Engineer: What surface of the target does the binder cover?

Analyst: It covers the N-terminal helix of ubiquitin-conjugating enzyme E2 6, rich in lysine and arginine, and nearby loops bearing proline and aromatic side chains. All structures and outcomes here are computed, not measured, with binding changes reflecting how a structure prediction model scores each variant's interface.

Engineer: The target sequence is: MASKGAIVRLRKEYNALQKEPVPFILTKPLESNILEWHYVITGPKDTVYEGGFYWGKVVFPTDYPFAPPAIQMITPSGRFTPSTRLCLSMSDFHPETWCPGWNVGTILNGLLSFMVEETQTSGSIKTTDEQKKKFAGESLAWNKSNAKFVELFPEL

The starting minibinder is: DLDDLDLEELMELFEEYFKKFAGDEDLWEDLEIEALDLIDDPEIPEEFREFLARELRRYRRLRNQ

Computed backbone of the complex, before any changes:
């Protein structure tokens, strides 16, 4: 159950995202649980991810922002193991580098930057450029086969 | 939802955070960052912002003793 402090902070972050959205990333908190936010990253031009739609989630701790969130990507991308927690400097693998001044926008920008690099971490996988391009082309249809995706992102 | 939040419960929660975090350098720094961000936000109720400012000053002094 979210603390009152986490609710205050996440509502503040939601309002900030409405005023200044993160480019290429749709983000929506669940109506039933403000601690669980879903995102869709649009694959950047001139990358192997171009044309892809990468769905995932950020799960905040009950005492946010005094502990970092868990981050995962659901859509197969060739970059990350689907639906597996990612080891990032802003994720719950690294409480020692977490800063409460960071926010959902910073987290999502960091995830996108990490995705387009080739650096390996816990939760990443190695695949060929051809495999990644194939996943990009299949990604939207893959997402739409999941009823939860269609419910969360009907505009896509 | 700000309308559903009980300011007294928020103040009690943060007073517990101040007590708990004052003895840990890393947790104290995290609490300072969050408190200052809330104090500077005009969408946060003035009573809560004033409470945070008073508690921050109080614990800064206590930690220096």

What happens with Leu31 to Phe in the binder's second helix?

Analyst: Leu31 rests against target Phe66. The mutant is inferior by the score, so the starting design remains the incumbent, the best so far. The model cannot place this mutant reliably; the ring may be too bulky.

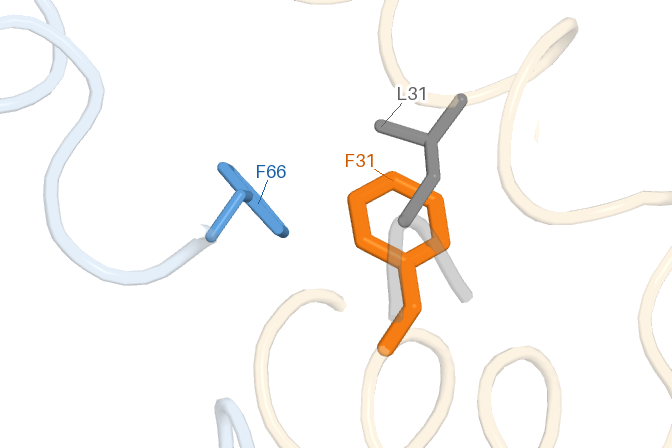
Leu31 to Phe is shown beside target Phe66, with the old side chain gray, the new one orange and the target's residues blue. Only one of the repeated predictions is pictured each time, with dashes for its possible hydrogen bonds; the text follows the consensus of the predictions, so the two can differ.

Engineer: And Asp1 to Gln, in the binder's opening loop?

Analyst: Asp1 only grazes target Ile7 and Arg11. Predicted affinity is about the same, and Asp1 stays. The mutant's pose is uncertain, so contacts offer no explanation.

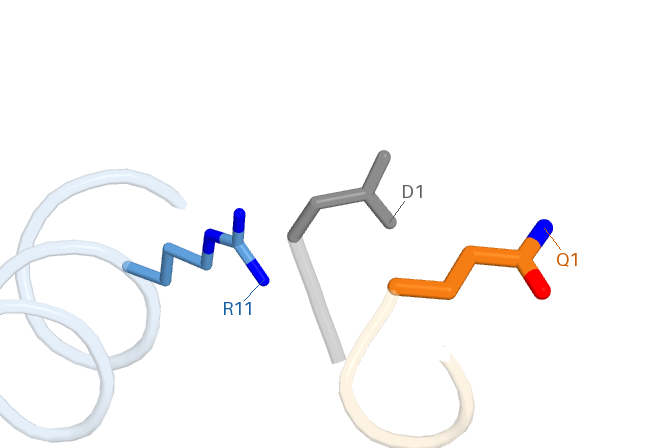
Asp1 to Gln is shown with target Arg11.

Engineer: What about Asp37 to Tyr, in the second helix?

Analyst: Asp37 forms a salt bridge with target Lys12. The mutant scores about level with the incumbent and is not kept. Tyrosine lies against target Arg9 and Lys12, so packing may offset the lost charge pair.

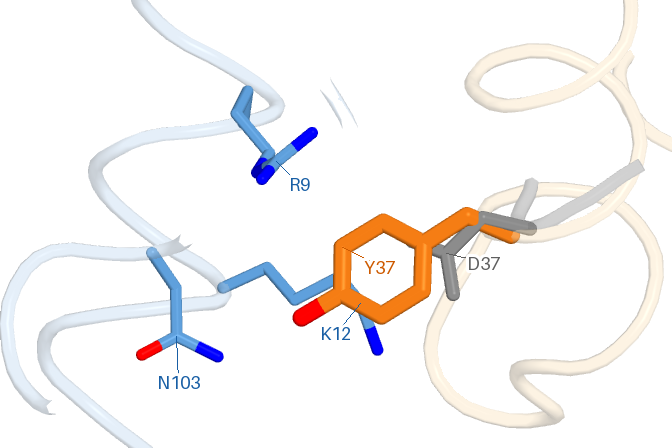
Asp37 to Tyr is shown with target Arg9, Lys12 and Asn103.

Engineer: And Glu34 to Tyr, on the same helix?

Analyst: Glu34 makes a salt bridge with target Arg9 and touches target Pro65 and Phe66. Predicted affinity decreases, so Glu34 stays. No dependable pose emerges, but a neutral ring presumably cannot replace that charge pairing.

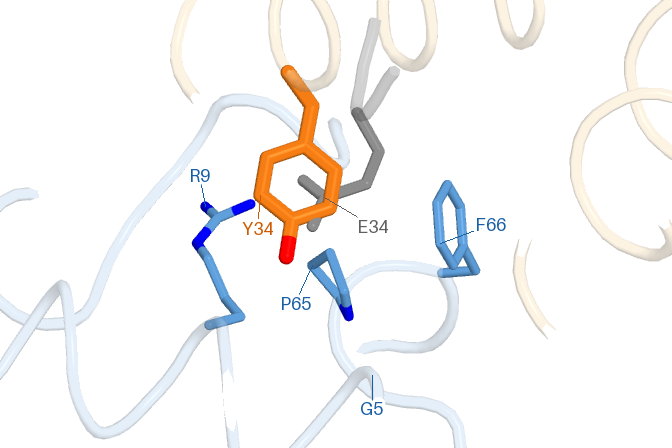
Glu34 to Tyr is shown with target Gly5, Arg9, Pro65 and Phe66.

Engineer: How does Leu2 to Tyr fare, in the opening loop?

Analyst: Leu2 just brushes target Arg11. This mutant is superior by the score and becomes the incumbent. Tyr2 lies against target Val8 and Arg11, and binder Asp4 gains a salt bridge to that arginine. The broad ring probably helps settle the loop onto the target helix.

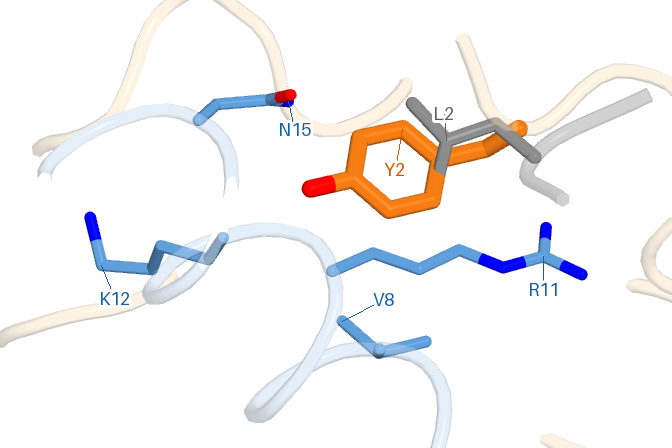
Leu2 to Tyr is shown with target Val8, Arg11, Lys12 and Asn15.

Engineer: What does Asp30 to Glu do, in the second helix?

Analyst: Asp30 sits against target Pro100. Predicted affinity decreases sharply, and the mutation is dropped. The mutant has no trustworthy placement. With the charge unchanged, the extra length is the likely problem.

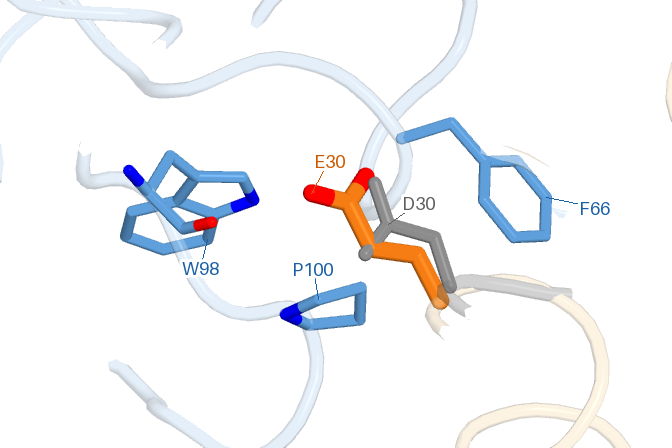
Asp30 to Glu is laid onto the earlier design's pose, near target Phe66, Trp98 and Pro100.

Engineer: And Tyr2 to Ile?

Analyst: Tyr2 covers target Val8 and Arg11. By the score the mutant is inferior, so tyrosine stays. Isoleucine scarcely reaches either residue, and binder Asp4 loses its salt bridge. A shorter, branched side chain seems unable to span this patch.

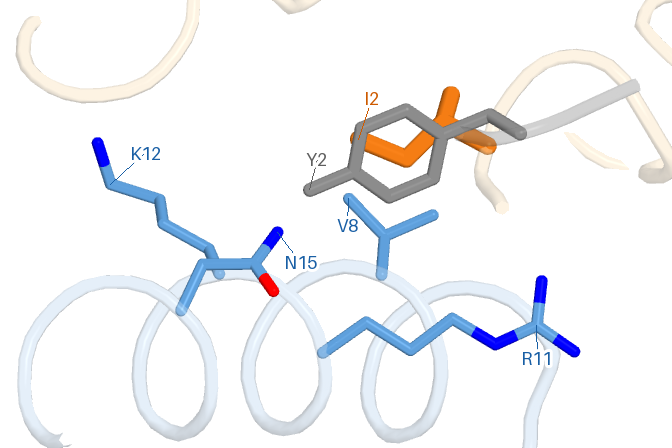
Tyr2 to Ile is shown with target Val8, Arg11, Lys12 and Asn15.

Engineer: What about Glu34 to Tyr with Tyr2 in place?

Analyst: Glu34 still pairs with target Arg9 and rests on target Pro65 and Phe66. The mutant is far inferior by the score, and the incumbent stands. Its pose is again unresolved; the charge, the slimmer shape or both probably matter.

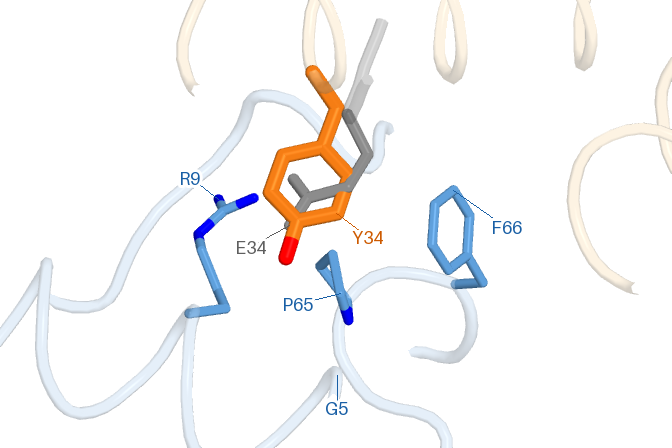
Glu34 to Tyr is shown with target Gly5, Arg9, Pro65 and Phe66.

Engineer: And Asp26 to Lys, in the second helix?

Analyst: Asp26 has no consistent contact with the target. Predicted affinity increases, and Lys26 joins Tyr2 in the incumbent. It hydrogen-bonds to the backbone of target Trp98, plausibly because lysine offers both reach and a donor group, which aspartate lacks.

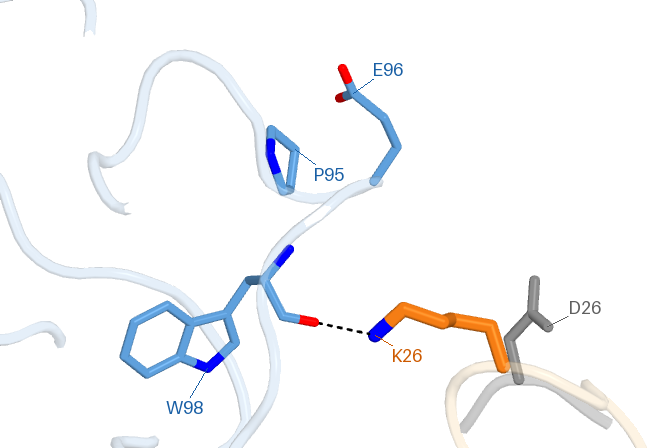
Asp26 to Lys is shown with target Pro95, Glu96 and Trp98.

Engineer: How does Asp30 to Asn compare?

Analyst: Asp30 still leans on target Pro100. The score is essentially unchanged, so aspartate stays. Asparagine keeps the proline contact, while binder Leu13 comes against target Lys4. Taken with the glutamate mutant, this suggests that size matters more than charge here.

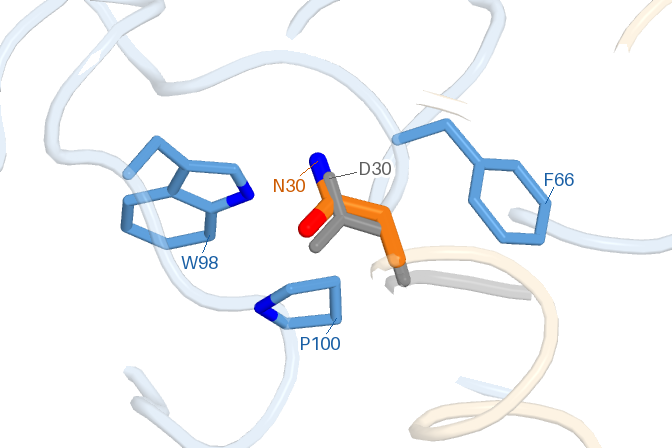
Asp30 to Asn is shown with target Phe66, Trp98 and Pro100.

Engineer: What about Asp41 to Tyr, in the loop after the second helix?

Analyst: Asp41 forms a salt bridge with target Lys12. There is a large decrease in predicted affinity, and Asp41 is retained. The model gives no reliable arrangement, though losing the charge pair is a plausible cause.

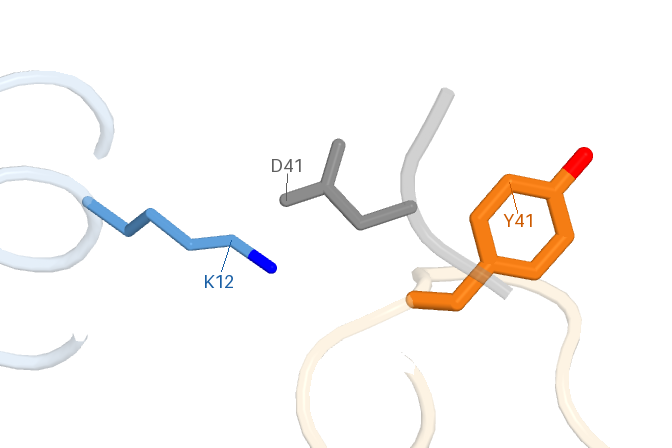
Asp41 to Tyr is shown with target Lys12.

Engineer: And Ile33 to Ala, in the second helix?

Analyst: Ile33 presses on target Pro100. The score rates this mutant far inferior, so isoleucine stays. Its placement is uncertain, but alanine's methyl group is probably too small to cover the proline ring.

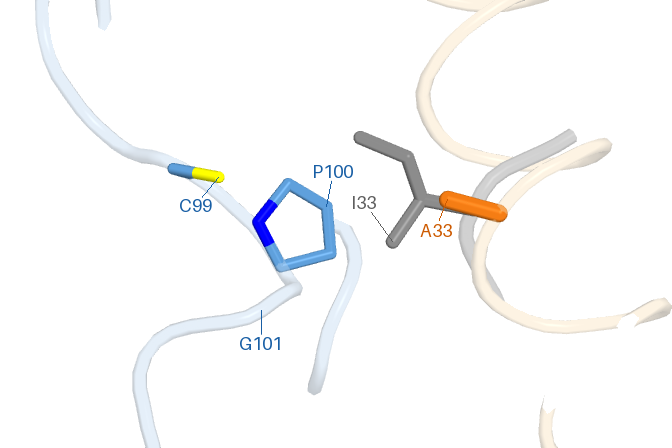
Ile33 to Ala is shown with target Cys99, Pro100 and Gly101.

Engineer: What does Leu31 to Phe do in the present incumbent?

Analyst: Leu31 still meets target Phe66. Predicted affinity decreases steeply, and leucine remains. Again no firm pose results. A loss in both backgrounds suggests there is little room for a rigid ring.

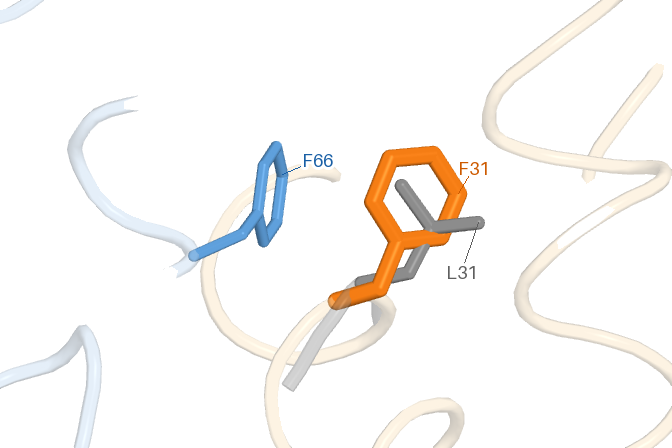
Leu31 to Phe is laid onto the earlier design's pose, beside target Phe66.

Engineer: And Leu13 to Glu, in the first helix?

Analyst: Leu13 only skims target Ser3, Lys4 and Gly5. The mutant is far superior by the score and becomes the incumbent. Glu13 nestles against target Ser3 and Lys4, hydrogen-bonding to that serine and to the backbone of target Lys4 and Gly5. Binder Phe14 also gains contact with that glycine. The carboxylate likely caps the start of the target helix, where backbone NH groups lack partners and the helix dipole favors negative charge.

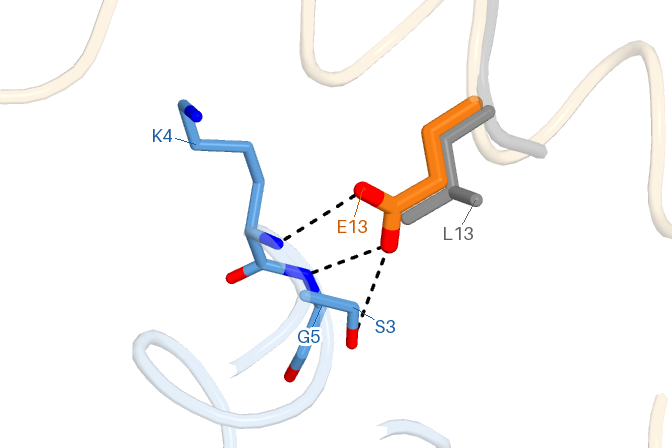
Leu13 to Glu is shown with target Ser3, Lys4 and Gly5.

Engineer: How about Tyr2 to Phe?

Analyst: Tyr2 lies across target Val8 and Arg11. Predicted affinity holds roughly steady, and tyrosine is kept. Phenylalanine preserves both contacts, while binder Leu5 meets target Val8 and binder Leu38 meets target Lys12. The ring, rather than the hydroxyl, appears to be what counts.

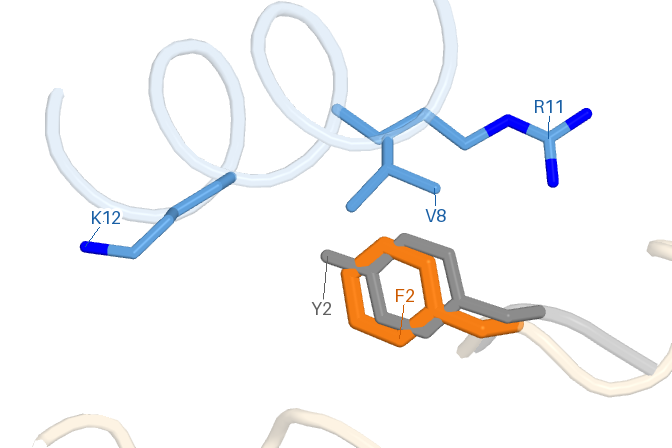
Tyr2 to Phe is shown with target Val8, Arg11 and Lys12.

Engineer: And Leu10 to Trp, in the first helix?

Analyst: Leu10 sits against target Lys4 and Val8. The mutant is inferior by the score and is set aside. Tryptophan keeps both contacts and adds target Gly5, while binder Leu5 reaches target Val8 and binder Tyr17 reaches target Asp63. However, binder Glu13 loses its hydrogen bond to target Ser3, and binder Tyr2 and Phe14 come away from target Arg11 and Gly5, respectively. The bulky ring probably displaces contacts worth more than those it adds.

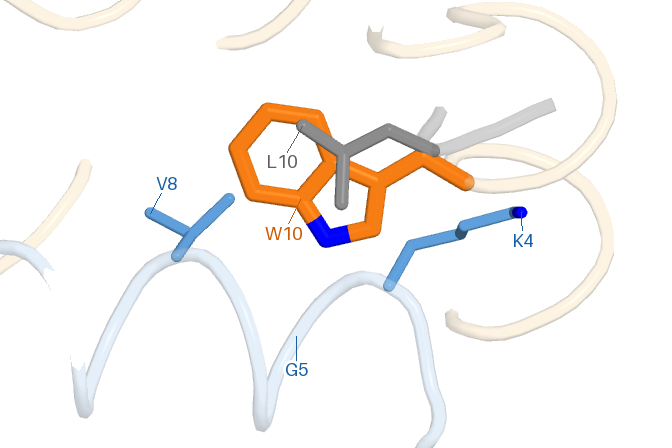
Leu10 to Trp is shown with target Lys4, Gly5 and Val8.

Engineer: Which design ranks highest overall?

Analyst: The incumbent carrying Leu2 to Tyr, Leu13 to Glu and Asp26 to Lys, which is far superior to the start by the score and has a confidently predicted interface. Its sequence is: DYDDLDLEELMEEFEEYFKKFAGDEKLWEDLEIEALDLIDDPEIPEEFREFLARELRRYRRLRNQ

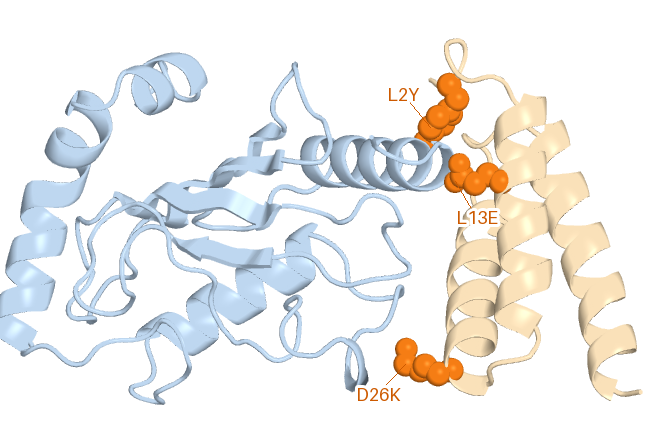
The whole final complex is shown with the target pale blue, the binder pale orange and the side chains that differ from the start as orange spheres.

Engineer: So what does this target want from a binder?

Analyst: Along the target's N-terminal helix, the predictions favor well-placed acids: binder Glu13 at the helix's start, Glu34 opposite target Arg9, and Asp41 opposite target Lys12. Binder Asp37 pairs with the same lysine but tolerates tyrosine. They also favor an aromatic ring at binder position 2, over target Val8 and Arg11.

Around the target's loops, they favor binder Lys26 reaching the backbone of target Trp98, Ile33 and a short Asp or Asn at position 30 against target Pro100, and Leu31 against target Phe66. Binder Phe14, Tyr17 and Phe21 also surround that phenylalanine, though no mutant tests them.

In the binder, the predictions disfavor large rings in place of Leu10 or Leu31, tyrosine in place of Glu34 or Asp41, an aliphatic side chain at position 2, a longer one at 30 and a much smaller one at 33.